# Changing a nanobody against a HEPN domain-containing protein

The target is a HEPN domain-containing protein: MSQIQALIEKARRYLRSADLLIHDGDYDSAVSRSYYAMFYSAEAALLKKEMTFTSHKAVISAFGRYFVKTGIFDKRLGRDLNIIFGERQLGDYESNFSISKDNARHAFESARGFVDQVAEWLKSDLSDD

The starting nanobody, numbered sequentially like the target: DVQLQESGGGLVQAGGSLRLSCAASGSVSSVTYSGWWRQAPGKEREFVARIYGGEDTELADSVKGRFTISIDSAENTLALQMNRLKPEDTAVYYCYAFDGHIYWGQGTQVTVSS

Folding the sequences together gives this model.
Amino acid sequence: MSQIQALIEKARRYLRSADLLIHDGDYDSAVSRSYYAMFYSAEAALLKKEMTFTSHKAVISAFGRYFVKTGIFDKRLGRDLNIIFGERQLGDYESNFSISKDNARHAFESARGFVDQVAEWLKSDLSDD
Amino acid sequence: DVQLQESGGGLVQAGGSLRLSCAASGSVSSVTYSGWWRQAPGKEREFVARIYGGEDTELADSVKGRFTISIDSAENTLALQMNRLKPEDTAVYYCYAFDGHIYWGQGTQVTVSS
């Protein structure tokens, strides 16, 4: 439980960092921080089911399998996680393909929505029955 | 590896239409997502359109209602239909695909004259 809370708090810190980086004009870094915010919240959800993984791909795949295919979360969350995983690579490898402010803002809003939905599920699921 | 080749660019008058195609060496329907970005002179590359899972489309606000993205499985191509073109749409248009790694085409020039 405290590890789950720590992961969500880390995701929230990364969202705050992404927002600051957008204001600073560092859009590639903002997308990276937005990705990690989503990634850590996905790990928190998986940890609630007592699952941990050693690779990003395994976390992303397991989130789809155990939370999207099961109907716990809308398929858009799985889509959004996969999309931002690829978008992180856009800024990493091509000096001529800088991510725009609008794209970084879109990634940030997608990540904020993702973290909010996972955190809400964790809060309601952690509620005393 | 996926190899991507754009075609269909050119010069068109404002209000006109163009259809861009992107041919893929692998199955375009088997990638996680694919789409189009564009780069005007002196500007950063910007998102135009994406198709996820073959049917889930998203378009940039600046092109909504004018552009349509689709996959033609029979021709194994990704297409961008561009209607009611404006001078602001002038750019090099790049197709791309993601299947764990990003692959880019070489780009095709679209020029919209007033």

All structures and effects on binding here come from computer predictions, not measurements.

## Y52F+D56E+F98R

The binder's Y52 lies against target R79 and N82, its D56 forms a salt bridge with R79, and its F98 covers target F85 and G86. What happens with Y52F+D56E+F98R?

Result: Computed binding goes down sharply, and the variant cannot be placed reliably. Putting a charge where a ring covered the target's helix may be costly, but any of the changes could contribute.

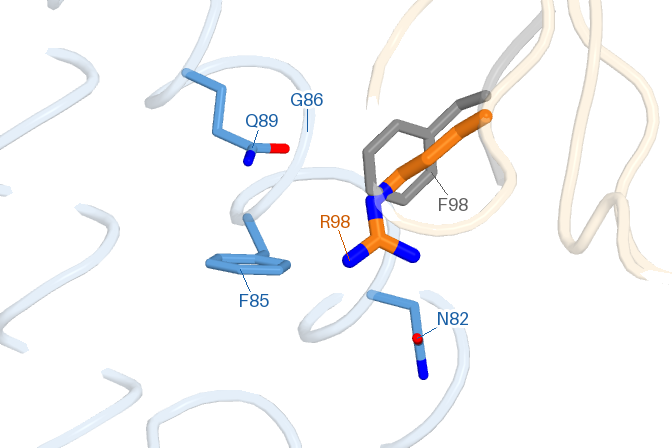
F98R near target N82, F85, G86 and Q89, with the old side chain gray, the new one orange and the target blue. Dashes in these pictures mark polar contacts in a single prediction; the text counts only contacts that most of the models share.

## E58N+H101S+I102L

Binder E58 grazes target H106, H101 grazes Q89, and I102 rests on G86 and L90. How does E58N+H101S+I102L compare with the start?

Result: Predicted binding is about the same, so the start remains the running best. N58 and S101 stay marginal, while L102 contacts Q89 and L90. Binder E44 and R45 gain contacts with the target loop around N96, and Y52 leaves N82. Keeping a hydrophobic side chain on L90 probably makes the swap tolerable.

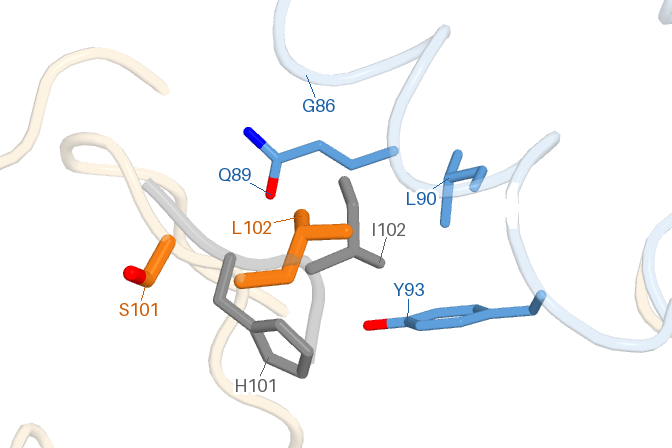
I102L and H101S beside target G86, Q89 and L90.

## E58Y+D99S

Binder E58, in CDR2, only brushes target H106, and D99, in CDR3, has no lasting contact. What does E58Y+D99S do?

Result: The variant is predicted to bind more tightly and becomes the running best. Y58 settles against H106, while S99 stays free. The shifts at E44, R45 and Y52 recur, but they brought no net gain before. A ring meeting the histidine is therefore the likelier explanation, though removing D99's charge may help too.

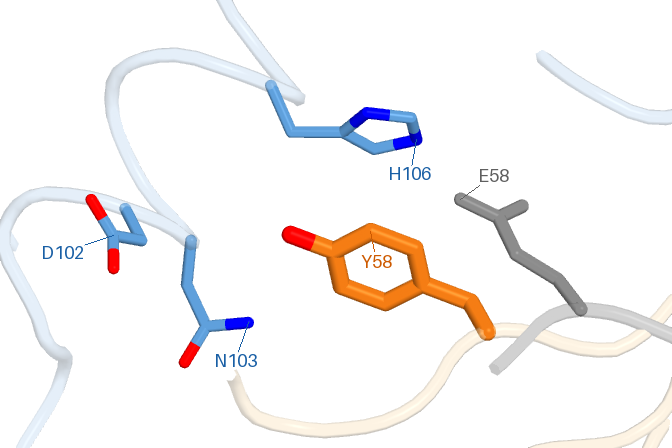
E58Y beside target D102, N103 and H106.

## Y52D+F98H

In the running best, Y52 touches target R79 and I83, and F98 covers F85 and G86. Where does Y52D+F98H lead?

Result: The pair is predicted to diminish binding greatly, leaving no trustworthy pose. Aspartate could pair with R79 in principle, but both changes give up nonpolar surface that the helix may need.

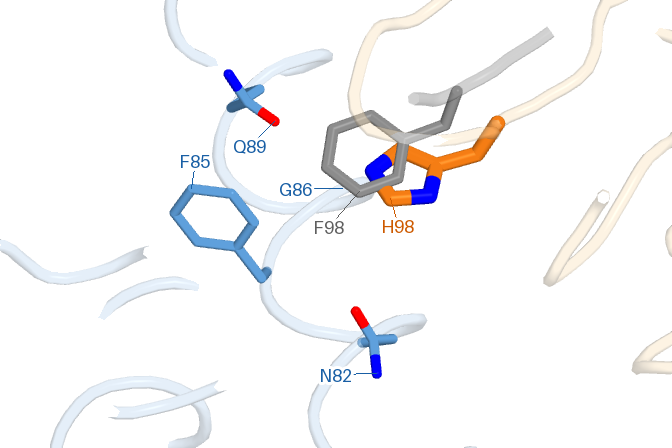
F98H near target F85, G86 and Q89.

## Y58D+F98V

Binder Y58 leans on target H106, and F98 on F85 and G86. What follows from Y58D+F98V?

Result: Computed binding goes down. D58 forms a salt bridge with R79, and binder Y96 and I102 gain contacts with E87 and Q89, respectively. V98, however, only skims G86. The new contacts apparently cannot make up for the lost rings.

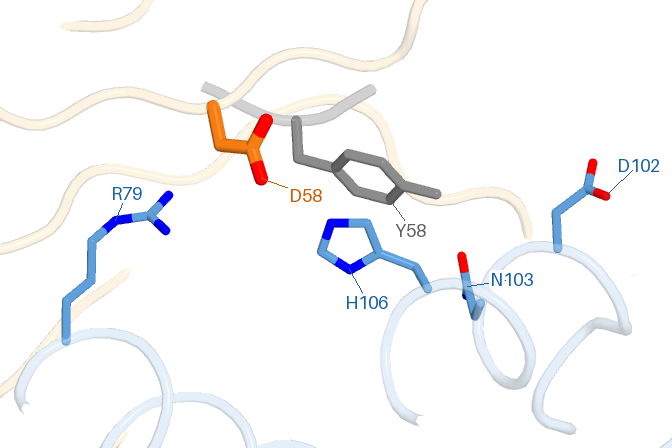
Y58D with target R79 and H106.

## Y52H+Y58L+F98Y

The binder's Y52 meets target R79 and I83, Y58 meets H106, and F98 meets F85 and G86. How does Y52H+Y58L+F98Y fare?

Result: It is predicted to bind far more weakly, and its placement is uncertain. Positions 52 and 98 keep rings, so aromatic character there does not seem sufficient, although L58 may share the blame.

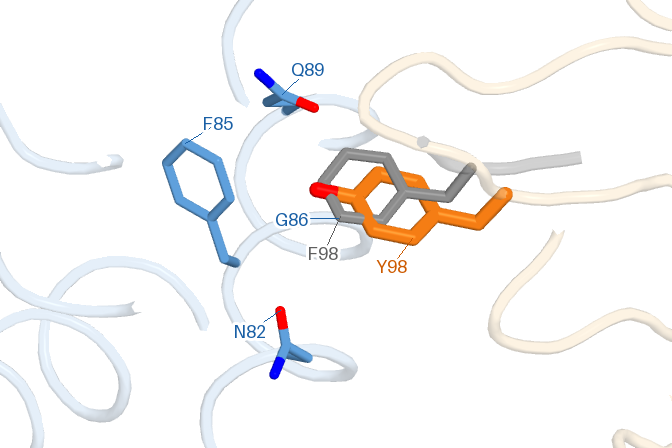
F98Y near target F85, G86 and Q89.

## Y33F+F98L

Binder Y33, in CDR1, rests on target I83 and hydrogen-bonds to its backbone, while F98 lies over F85 and G86. What is the effect of Y33F+F98L?

Result: Computed binding goes down steeply, with no dependable structure. F33 lacks the hydroxyl for that bond, and leucine may cover the helix less well than a flat ring. Their effects cannot be separated.

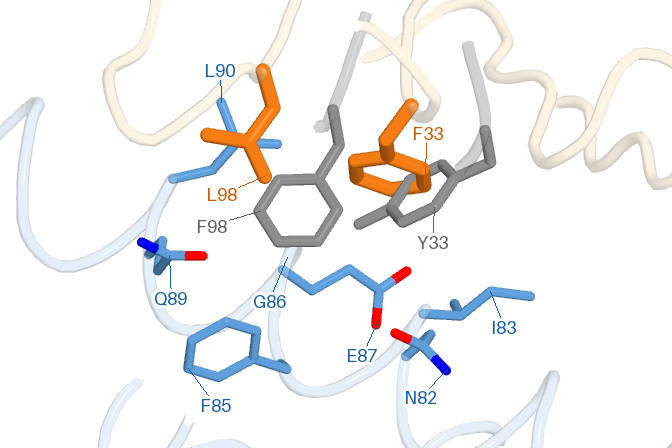
Y33F and F98L near target I83, F85 and G86.

## Y33F+Y52D+F98Y

Binder Y33 holds target I83, Y52 touches R79 and I83, and F98 covers F85 and G86. What about Y33F+Y52D+F98Y?

Result: This combination is predicted to diminish binding substantially. F33 contacts I83 and G86 without the hydrogen bond, and D52 keeps only I83. Y98 stays on G86 and hydrogen-bonds to Q89 but leaves F85. The framework also loses contacts with target L90, N96 and F97, suggesting a wider disturbance of the fit.

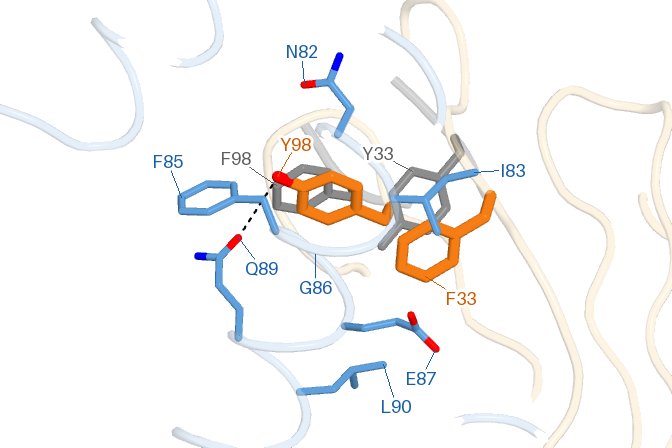
Y33F and F98Y with target I83, F85, G86 and Q89.

## Y33F+D56N+H101G

Binder Y33 bonds to target I83, D56 pairs with R79, and H101 brushes Q89. Which way does Y33F+D56N+H101G move the prediction?

Result: Computed binding goes down a long way, even though F98 and I102 now reach Q89. F33 rests on I83 and G86, G101 has no stable contact, and N56 touches R79 without a salt bridge. Losing that charge pair is a plausible cause, alongside the missing hydroxyl and a more flexible CDR3.

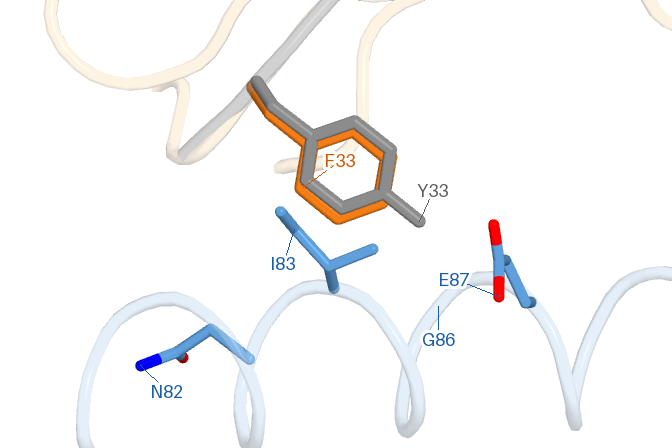
Y33F beside target I83 and G86.

## T32L+Y33F+R50W

Binder T32 touches target N82, and Y33 bonds to I83. R50 lies on I83, forms a salt bridge with E87 and hydrogen-bonds to H106. What does T32L+Y33F+R50W bring?

Result: The changes are predicted to boost binding, and all are carried into the new running best. L32 stays on N82, F33 and W50 both press against I83, and Y52 gains a hydrogen bond to N82. A hydrophobic cluster around I83 may outweigh the lost polar bonds. No single change earns the credit, but Y33F is evidently acceptable in this company.

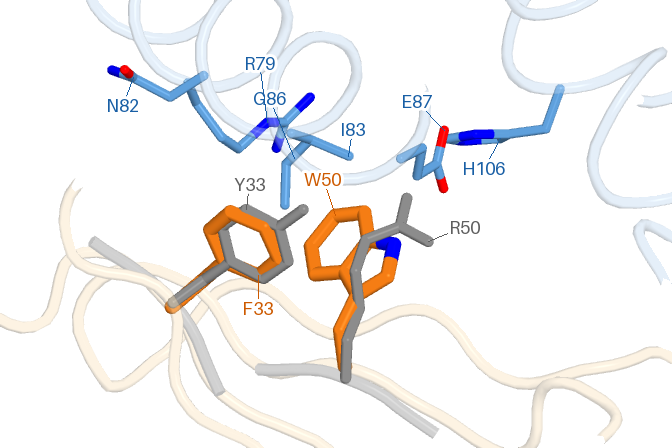
Y33F and R50W around target N82, I83, E87 and H106.

## L32M+Y52R+G100N

Binder L32 now touches target N82. Y52 contacts R79 and I83 and hydrogen-bonds to N82, while G100's backbone bonds to Q89. How does L32M+Y52R+G100N do?

Result: The variant is predicted to bind much more weakly and finds no convincing pose. R52 would bring a positive charge near R79, and a side chain at 100 may strain the loop.

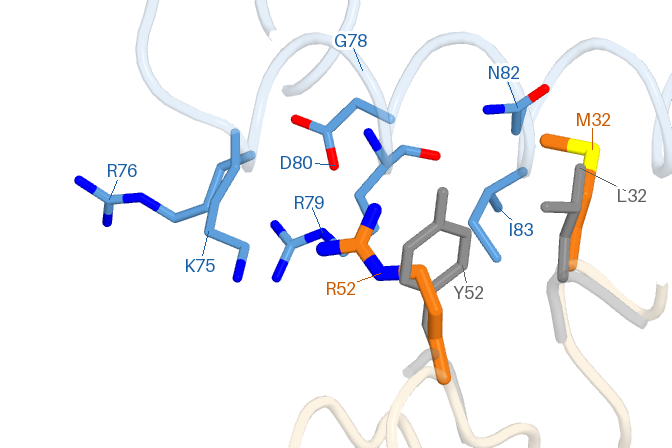
Y52R and L32M overlaid on the earlier design's pose, near target R79, N82 and I83.

## G100L+I102L

In CDR3, G100 makes its backbone hydrogen bond to target Q89, and I102 sits on L90. What happens with G100L+I102L?

Result: Computed binding goes down heavily. L102 keeps L90, but L100 loses the Q89 bond and merely grazes target K57, while binder E44 leaves F97. Since I102L was tolerated in an earlier combination, G100L is the likelier cause. Glycine may permit a backbone shape that leucine resists.

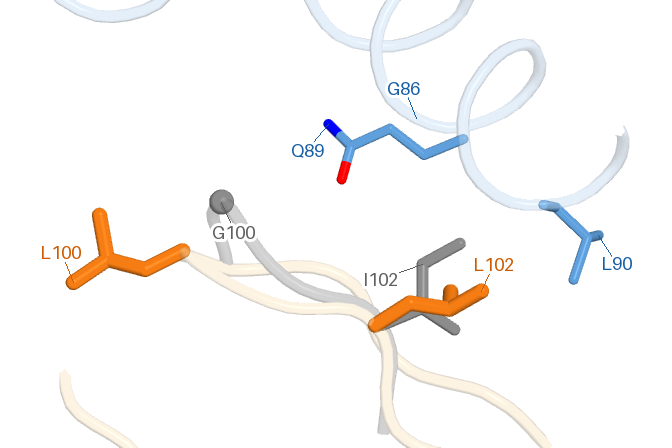
I102L and G100L near target G86, Q89 and L90.

## F33N+W50N

The binder's F33 and W50 both lie against target I83. What does F33N+W50N do there?

Result: It is predicted to diminish binding severely, and the complex cannot be modelled with confidence. Small polar amides are probably poor partners for an isoleucine.

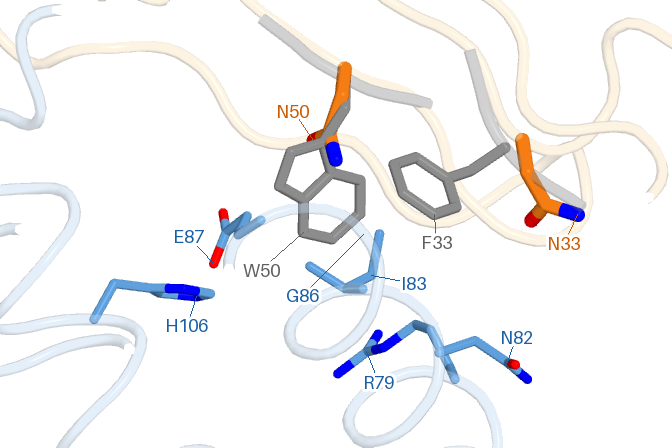
W50N and F33N overlaid on the earlier design's pose, around target I83 and E87.

## F33S+Y52F+F98I

Binder F33 touches target I83, Y52 spans R79, N82 and I83, and F98 covers F85 and G86. How does F33S+Y52F+F98I compare?

Result: Far weaker binding is predicted, without a reliable pose. The variant gives up the rings at 33 and 98 and the hydroxyl that probably bonds Y52 to N82. Any of these losses could matter.

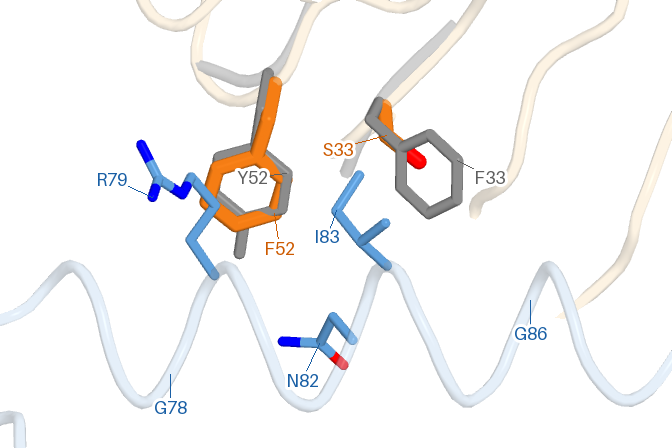
Y52F and F33S overlaid on the earlier design's pose, near target R79, N82 and I83.

## L32I+Y58D+G100D

Binder L32 meets target N82, Y58 rests on H106, and G100 bonds to Q89. What comes of L32I+Y58D+G100D?

Result: Computed binding goes down sharply, and no placement is dependable. Losing the ring at 58 and the glycine at 100 are the likelier causes, since both losses accompanied earlier declines.

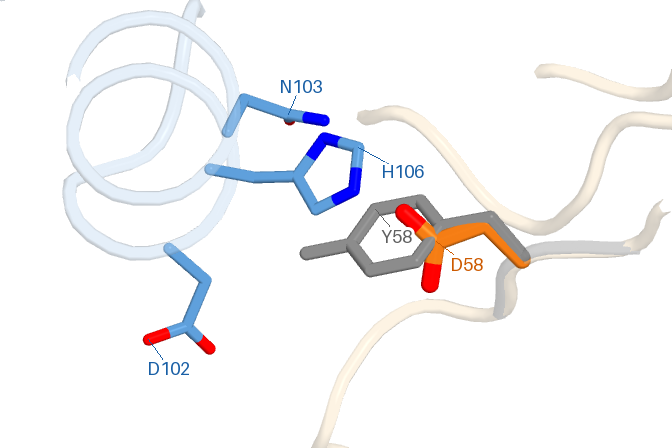
Y58D overlaid on the earlier design's pose, near target D102, N103 and H106.

## What the target favors

The overall best design carries T32L+Y33F+R50W+E58Y+D99S: DVQLQESGGGLVQAGGSLRLSCAASGSVSSVLFSGWWRQAPGKEREFVAWIYGGEDTYLADSVKGRFTISIDSAENTLALQMNRLKPEDTAVYYCYAFSGHIYWGQGTQVTVSS

It is predicted to bind far more tightly than the start, with moderate confidence in the modelled interface.

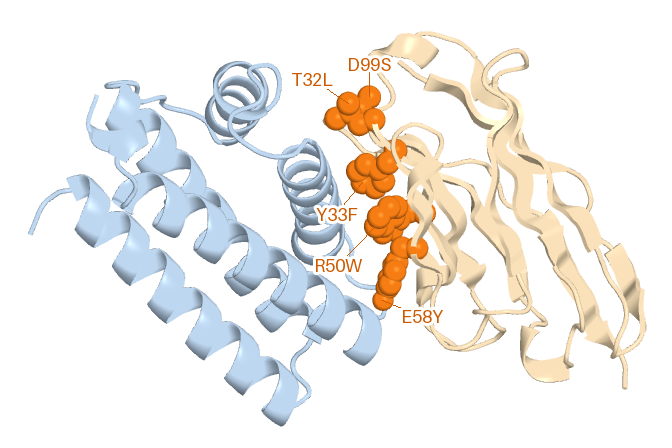
The whole final complex, with the target pale blue, the binder pale orange and side chains that differ from the start as orange spheres.

The predictions favor broad aromatic coverage of the target's helices: binder F33 and W50 on I83, Y58 on H106, and F98 over F85 and G86. Binder L32 and Y52 meet N82, with Y52 supplying a hydrogen bond. The favored design also keeps the negative D56 paired with target R79, and a glycine at 100 whose backbone bonds to Q89.

Target L90 suits hydrophobic partners, here binder I102, W37 and W104. Both tryptophans also reach target F97, in the loop held by framework E44 and R45. Binder positions 99 and 101 contribute little direct contact.

The predictions argue against small polar residues around I83, aspartate at 58, and replacing Y52, D56, F98 or G100. Every variant that replaced one of those four fared worse, though each carried other changes too. Across this surface, a new salt bridge or hydrogen bond appears to be a poor trade for a well-seated ring.